# Designing a nanobody against phosphohistidine phosphatase SixA

Target, SixA: MKLYLVHHGEARSKEEDPDRNLTEKGLEDVRRVVAYASRHMEIRPAQIIHSGKTRAKQTADVWAENLKPSRGIIAMEYLNPMDNPAVWAERVSDAGDDLMLVGHLPHIKRMTSLLLCGNPDNAIVNFQNGGIVCLSREENGNWAVCWFILPSMVS

Starting nanobody, numbered sequentially: QVQLQESGGGLVQAGGSLRLSCAASGSISRILSTGWYRQAPGKQRELVAAIKRSGRTYYANSVKGRFTISRDNAANTVYLQMNSLKPEDTAVYYCNVFGLGGDRQSGDYWGQGTQVTVSS

Modelled complex:
């Protein structure tokens, strides 16, 4: 089972934009990562799930436009920045289909650490706005990092 | 749609026990976990315990060793046995079912909640 964890693209500050829409740079960074990853990686999530925050939805929409997941795109709870990472860590532990989650820091970083080493407070993977990290769950239930693609890595 | 009905809450002395039940009706095609959350006044809803489709269990550290989640598939019911209750266990307890269904019927389903009050 493959799990794709996506950090939303760069967003405007709340002071500039109460809805915190993606910046032009943030949207372009996401587009570049989607284009690169789609060309070089096999990415077929059955569903794309996001927090419902504007910046996460906008990021998920760019991925969904390219990937066209068979079960679509949906907002769900417990993907917000300060949410308990154990909720989604437990949900994905028995998931049969590949999934993409579009979320926020520190949540997705803490979730990644929880899956990989059992401790959400150990920093193992650093995300960038608009970046993607691929994790795999093996048959024994252990998780591993497959790859990651960050906007700083691609042209 | 999945409908969830909690029962078994109430007032209990510290050190006592309660057993919560969550009866499910309806269906969701891809149930991944069933669990219990709780929310104390002024606090965020927190995951207490979950049981996976596989039968694996999860417990929050604050309840590990005192609470036991179990499932009766024939009765379509999930239980939370709560022993050695403490005043800090006082909260509304919610049953939750989570699934990734076909035709975009994915999501969380919640019960109405049942109050648990632990007096000192």
């Amino acid at each position: 089972m493959k799990l794709y964890l996506v950090h939303h693209g760069e967003a405007r500050s709340k002071e500039e934009d109460p809805d915190r829409n993606l910046t032009e740079k943030g949207l372009e960074d996401v587009r570049r990562v989607v284009a690169y990853a789609s060309r070089h990686m096999e990415i077929r999530p059955a569903q794309i799930i996001h927090s419902g925050k504007t910046r996460a939805k906008q990021t998920a929409d760019v991925w969904a436009e390219n990937l066209k997941p068979s079960r679509g795109i949906i907002a769900m709870e417990y993907l917000n920045p300060m949410d308990n990472p154990a909720v989604w860590a437990e949900r994905v532990s028995d998931a049969g289909d590949d999934l993409m989650l579009v979320g926020h820091l520190p949540h997705i970083k803490r979730m990644t650490s929880l899956l990989l080493c059992g401790n959400p407070d150990n920093a193992i993977v650093n995300f960038q706005n608009g970046g993607i990290v691929c994790l795999s769950r093996e048959e024994n239930g252990n998780w591993a990092v497959c790859w990651f693609i960050l906007p700083s890595m691609v042209s | 749609q999945v409908q969830l009905q909690e029962s078994g809450g109430g007032l209990v002395q510290a050190g006592g026990s309660l057993r919560l039940s969550c009866a499910a009706s309806g269906s969701i095609s891809r149930i991944l976990s069933t669990g219990w959350y709780r929310q104390a006044p002024g606090k965020q809803r927190e995951l207490v315990a979950a049981i996976k489709r596989s039968g694996r269990t999860y417990y929050a550290n604050s309840v590990k060793g005192r609470f036991t989640i179990s499932r009766d598939n024939a009765a379509n019911t999930v239980y939370l046995q709560m022993n050695s209750l403490k005043p800090e266990d006082t909260a509304v307890y919610y049953c939750n079912v989570f699934g990734l269904g076909g035709d975009r019927q994915s999501g969380d389903y919640w019960g109405q909640g049942t109050q648990v009050t632990v007096s000192s």

All structures and binding outcomes here come from computation, not measurement.

## Contacts from CDR1, CDR2 and CDR3

Problem: Binder Leu32 in CDR1 rests against target Ala95, and binder Ser106 in CDR3 hydrogen-bonds to target Gln47. What does L32I+S106V do?

Solution: The mutant scores above the starting design and becomes the incumbent. Ile32 contacts target Asp94 as well as Ala95, while Val106 lies against Gln47 and bonds to it through the backbone. Binder Arg104 gains a backbone hydrogen bond to target Arg71, and binder Asp108 meets target Met76. Binder Arg30 and Leu100 lose their contacts with target Asp97 and Leu99, respectively. Closer packing may help, but this mutant cannot separate the two edits.

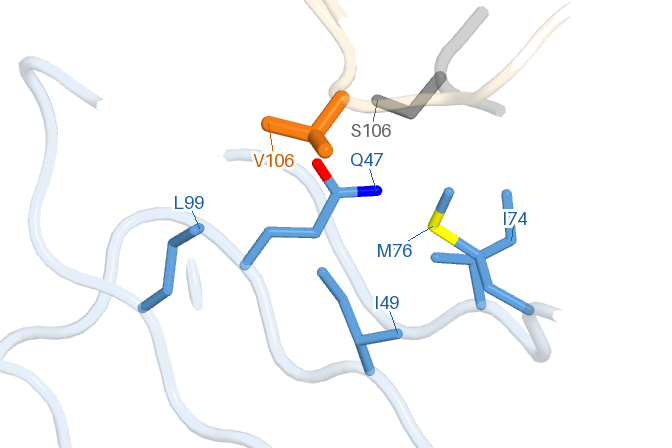
S106V near target Gln47, Ile49 and Met76, with the old side chain gray, the new one orange and target residues blue. These views use one predicted model apiece and draw its polar contacts as dashes; some don't hold up in repeat predictions, and the text doesn't count them.

Problem: Binder Tyr58 in CDR2 lies against Ala86 and Glu90 on a target helix. How does Y58V fare?

Solution: It ranks far lower than the incumbent, and the model cannot place it reliably on the target. Valine is probably too short to cover the helix as the aromatic ring does.

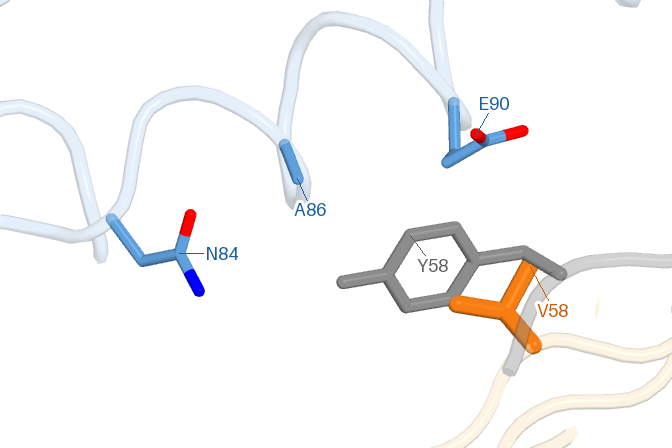
Y58V beside target Asn84, Ala86 and Glu90.

Problem: Binder Val106 touches target Gln47 and forms a backbone hydrogen bond with it. What follows from V106T?

Solution: The prediction is essentially unchanged, so the incumbent stays. Threonine gives up the packing but hydrogen-bonds to Gln47. It resembles valine in shape, and either kind of contact seems adequate here.

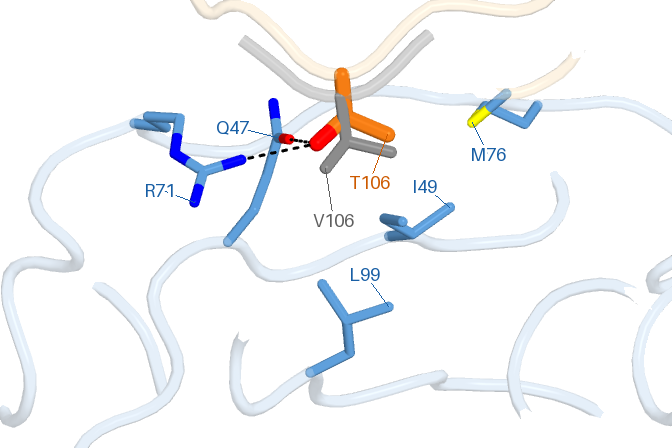
V106T near target Gln47, Ile49 and Met76.

Problem: What if Y58H puts a different ring where binder Tyr58 meets target Ala86 and Glu90?

Solution: The predicted effect is negative, and Tyr58 stays. Histidine touches and hydrogen-bonds to Glu90 but loses Ala86. Together with the valine result, this suggests that broad coverage of the helix matters more than an added polar bond.

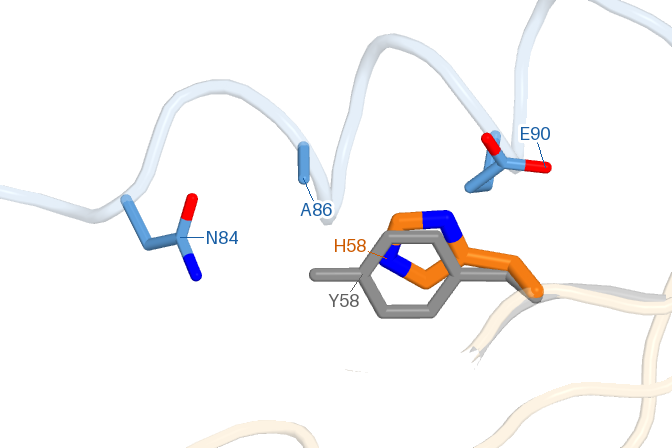
Y58H beside target Asn84, Ala86 and Glu90.

Problem: In CDR3, Gly101 has no steady target contact, Arg104 bonds through its backbone to target Arg71, and Val106 engages target Gln47. What does G101D+R104G+V106A do?

Solution: This mutant comes out far behind in the prediction and is dropped. Asp101 finds no steady partner, Gly104 only grazes Arg71, and Ala106 only grazes target Gln47 and Ile74. The loop appears to loosen its hold, though no single edit can be blamed from this mutant alone.

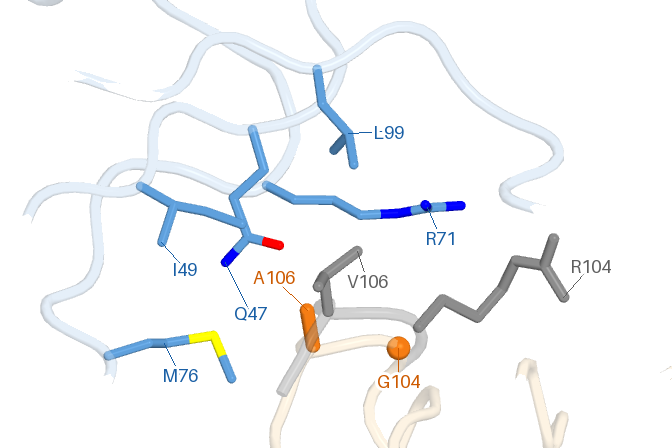
V106A and R104G near target Gln47, Ile49 and Arg71.

## Around target Asp94 and Arg71

Problem: Binder Ile32 sits against target Asp94 and Ala95. How does I32R compare?

Solution: It is much less likely to bind, by the model, and is set aside. Arginine only brushes target Asp94 and Gly96, forming no salt bridge. Binder Ser54 loses its hydrogen bonds to Asp94, and binder Val106 no longer lies against target Gln47. A long, charged side chain probably fits poorly here and unsettles other contacts.

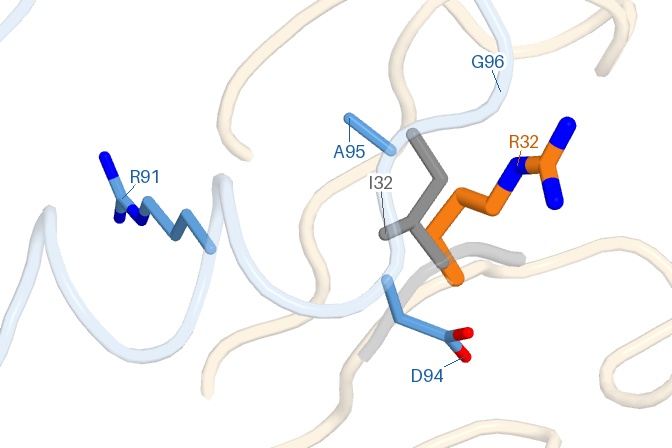
I32R near target Asp94, Ala95 and Gly96.

Problem: Binder Arg104 makes a backbone hydrogen bond to target Arg71, with their positive charges close together. What does R104K change?

Solution: The mutant ranks level with the incumbent, which is retained. Lysine keeps the backbone bond and avoids the close approach of like charges. That repulsion apparently costs little.

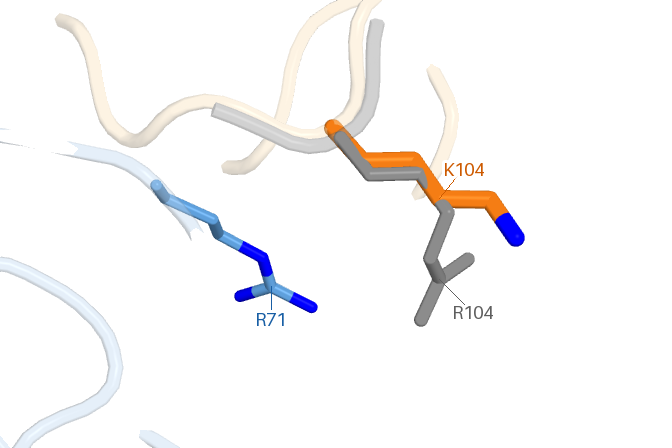
R104K beside target Arg71.

Problem: Binder Ile32 touches target Asp94 and Ala95. What happens when I32L restores the starting residue?

Solution: The mutant scores below the incumbent, so Ile32 stays. Leucine keeps Ala95 but loses Asp94. Both residues are equally large and nonpolar, so isoleucine's branch near the backbone probably fits better. This also suggests that L32I contributes to the first mutant's gain.

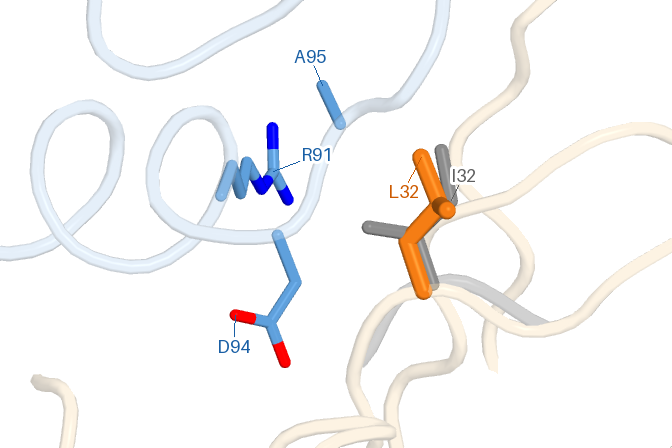
I32L near target Arg91, Asp94 and Ala95.

Problem: Binder Ser54 hydrogen-bonds to target Asp94 through side chain and backbone, and binder Asn96 in CDR3 hydrogen-bonds to target Arg91. How does S54T+N96S fare?

Solution: The predicted effect is strongly negative, and neither edit is kept. Thr54 hardly reaches Asp94, Ser96 has no steady contact, and binder Arg53 loses its backbone bond to Asp94. Threonine's methyl may crowd the loop, and serine may be too short for Arg91, but the two effects cannot be separated.

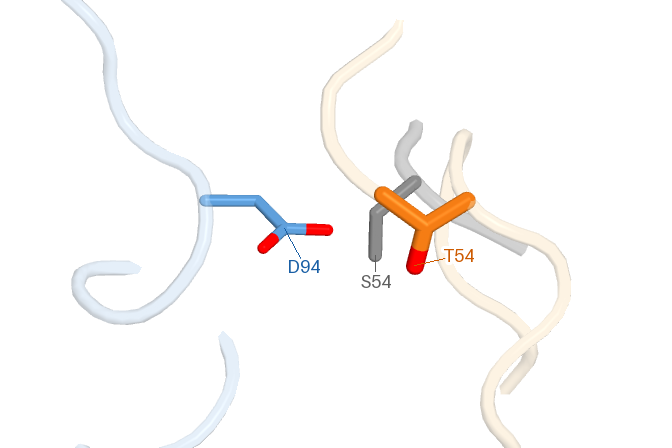
S54T beside target Asp94.

Problem: Binder Lys52 in CDR2 forms a salt bridge with target Glu90 and touches target Asp94. What does K52R do?

Solution: The mutant comes out ahead in the prediction and becomes the incumbent. Arginine keeps both interactions and also lies against target Ser93. Its broad, flat guanidinium group probably covers this acidic helix end better than lysine's small amino group.

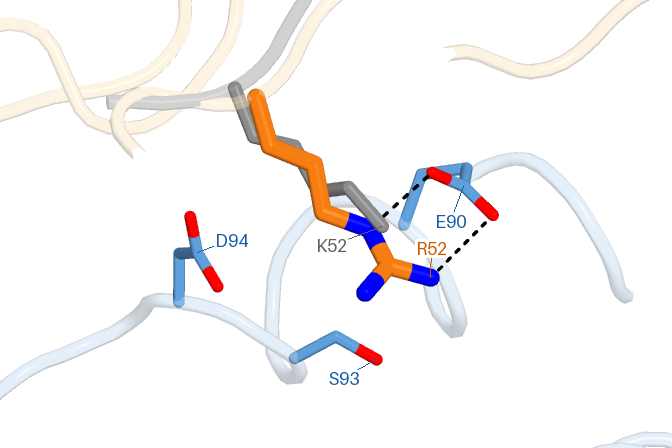
K52R near target Glu90, Ser93 and Asp94.

## Along CDR3

Problem: Binder Leu100 grazes target Arg71 and Asp97, and binder Arg104 bonds to Arg71. Binder Asp108 touches target Met76 and salt-bridges target Arg91, though it sits near the like charge of target Glu77. What comes of L100W+R104W+D108Q?

Solution: It scores far below the incumbent and is discarded. No dependable complex emerges, so new contacts cannot be read. The bulky tryptophans, the removal of Asp108's charge, or both could be responsible.

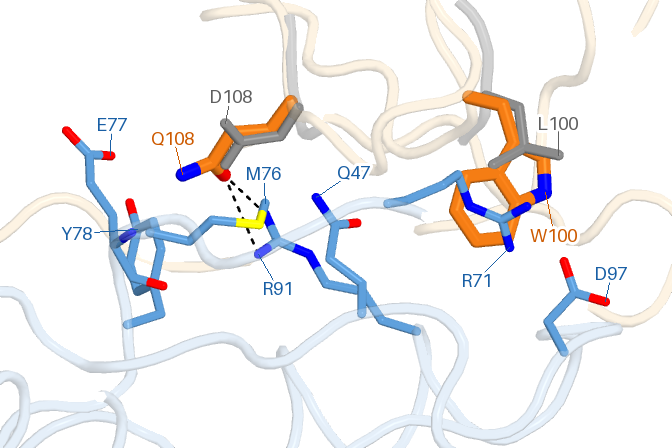
D108Q and L100W near target Arg71, Met76, Glu77, Arg91 and Asp97.

Problem: Binder Gly101 makes no steady contact with the target. What does G101D do by itself?

Solution: This mutant ranks far lower, and glycine stays. Aspartate has no steady contact either. Binder Arg53 gains a hydrogen bond to target Asp94's backbone, and binder Arg104's charge moves away from target Arg71, but neither change explains the drop. The loop may need glycine's flexibility or be intolerant of added negative charge. G101D could therefore account for much of the loss with G101D+R104G+V106A.

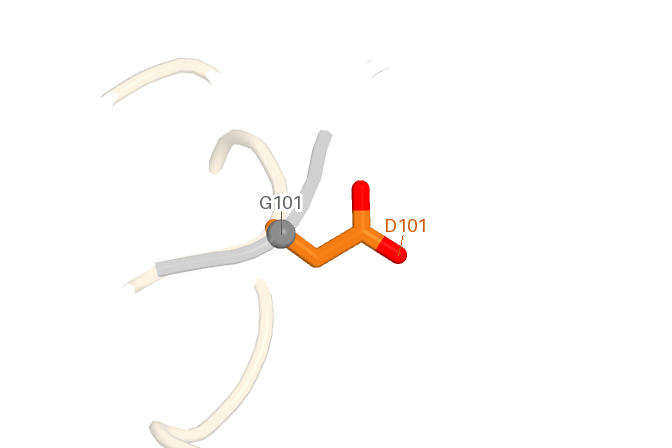
G101D, with no target residue close enough to be drawn.

Problem: Binder Leu100 makes only glancing contact with target Arg71 and Asp97. How does L100T compare?

Solution: The predicted effect is neutral, and the incumbent stands. Threonine has no steady target contact, which suggests that leucine's light touch adds little.

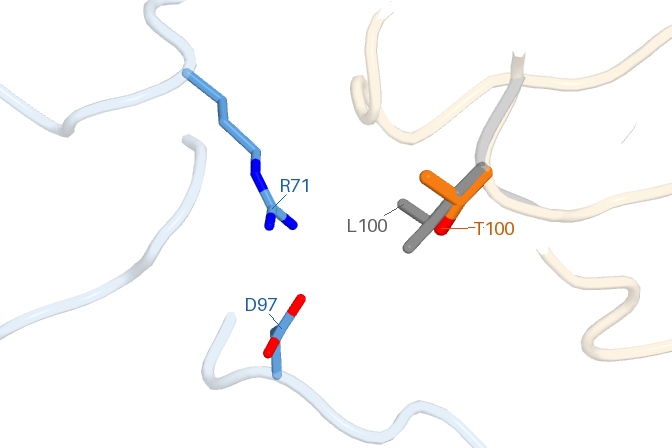
L100T near target Arg71 and Asp97.

Problem: Binder Asn96 hydrogen-bonds to target Arg91. What follows from N96W?

Solution: By the model, the mutant is far less likely to bind, and Asn96 stays. Its position on the target is uncertain. Tryptophan lacks asparagine's amide oxygen and may be too bulky here. Serine, in the earlier double mutant, also lacks the bond to Arg91, consistent with a preference for the amide.

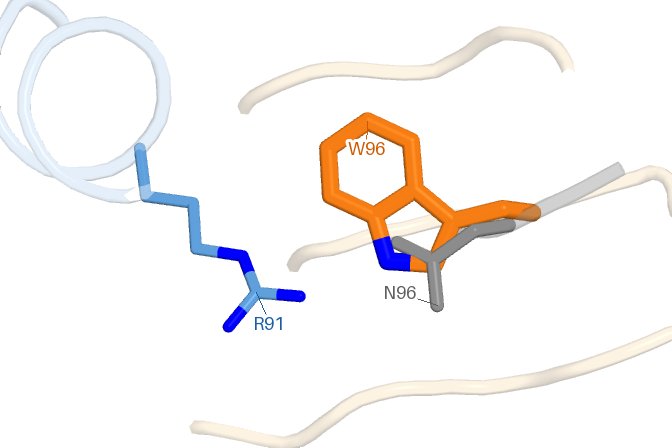
N96W beside target Arg91.

## The loops at the Asp94 and Arg71 patches

Problem: Binder Arg53 in CDR2 hydrogen-bonds to target Asp94 through its backbone. What does R53S do?

Solution: The mutant ranks higher and takes over as the incumbent. Serine keeps the backbone bond and adds a side-chain bond to Asp94. Next door, binder Arg52 gains a salt bridge with Asp94, a hydrogen bond to target Ser93 and packing against target Glu90. The small hydroxyl side chain seems to suit the carboxylate while leaving Arg52 room to settle.

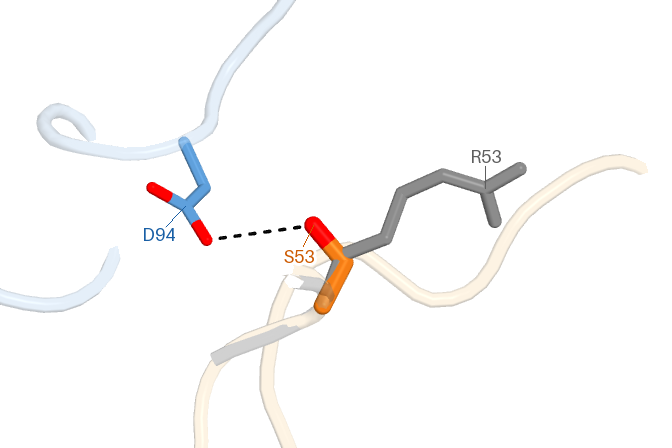
R53S beside target Asp94.

Problem: Binder Ser29 in CDR1 has no steady target contact. In CDR3, Gln105 hydrogen-bonds to target Arg71's backbone, and Gly107 skims target Met76. How does S29L+Q105S+G107V fare?

Solution: The predicted effect is positive, and all three edits enter the incumbent. Their own contacts do not explain it: Leu29 has no steady partner, Ser105 only brushes target Gln47 and Arg71, and Val107 still skims Met76.

Nearby, binder Asp103 replaces Arg104 in making a backbone bond to Arg71, and Arg104 forms a salt bridge with target Asp97. Binder Val106 trades packing against Gln47 for target Ile49, while binder Asp108 loses its packing against target Arg91 but keeps the salt bridge. CDR3 probably settles into a better arrangement, though no single edit can be credited.

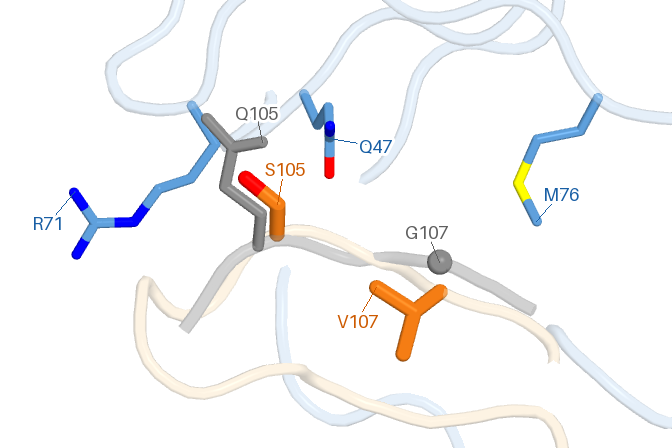
Q105S and G107V near target Gln47, Arg71 and Met76.

## What SixA wants from a binder

The best design carries S29L+L32I+K52R+R53S+Q105S+S106V+G107V. It scores far above the start, with a confidently predicted interface.

Its sequence is: QVQLQESGGGLVQAGGSLRLSCAASGSILRIISTGWYRQAPGKQRELVAAIRSSGRTYYANSVKGRFTISRDNAANTVYLQMNSLKPEDTAVYYCNVFGLGGDRSVVDYWGQGTQVTVSS

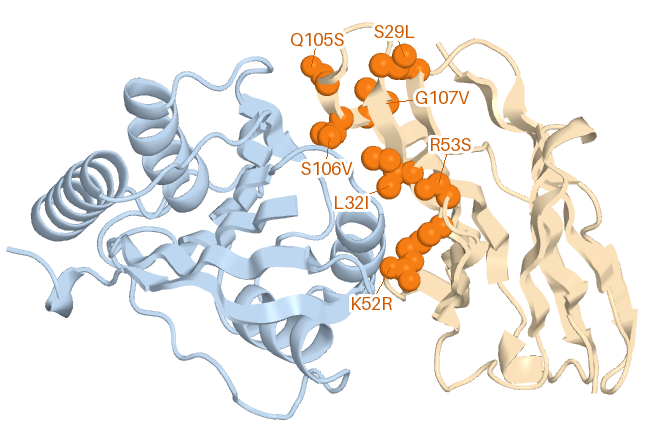
The whole final complex, with the target pale blue, the binder pale orange and side chains that differ from the start as orange spheres.

The predictions favor a close polar fit around target Glu90, Ser93 and Asp94. Binder Arg52 bridges the two acids, while small hydroxyl side chains at 53 and 54 hydrogen-bond to Asp94. On either side, they favor a branched, nonpolar Ile32 against target Asp94 and Ala95, and a large aromatic Tyr58 across target Ala86 and Glu90.

In the modelled CDR3, Asn96 and Asp108 supply an amide and a negative charge for target Arg91. Phe98 covers target Met76, Trp88 and Arg91, and framework Tyr37 and Trp110 meet target Tyr78, although these three binder residues are not varied. Near target Gln47 and Arg71, the predictions are more tolerant: valine or threonine serves at binder position 106, arginine or lysine at 104, and leucine or threonine at 100, as compared before CDR3 rearranges.

The predictions advise against shrinking Tyr58, placing leucine or arginine at 32, putting tryptophan at 96, and replacing Gly101 with aspartate, even though that glycine has no steady contact with the target.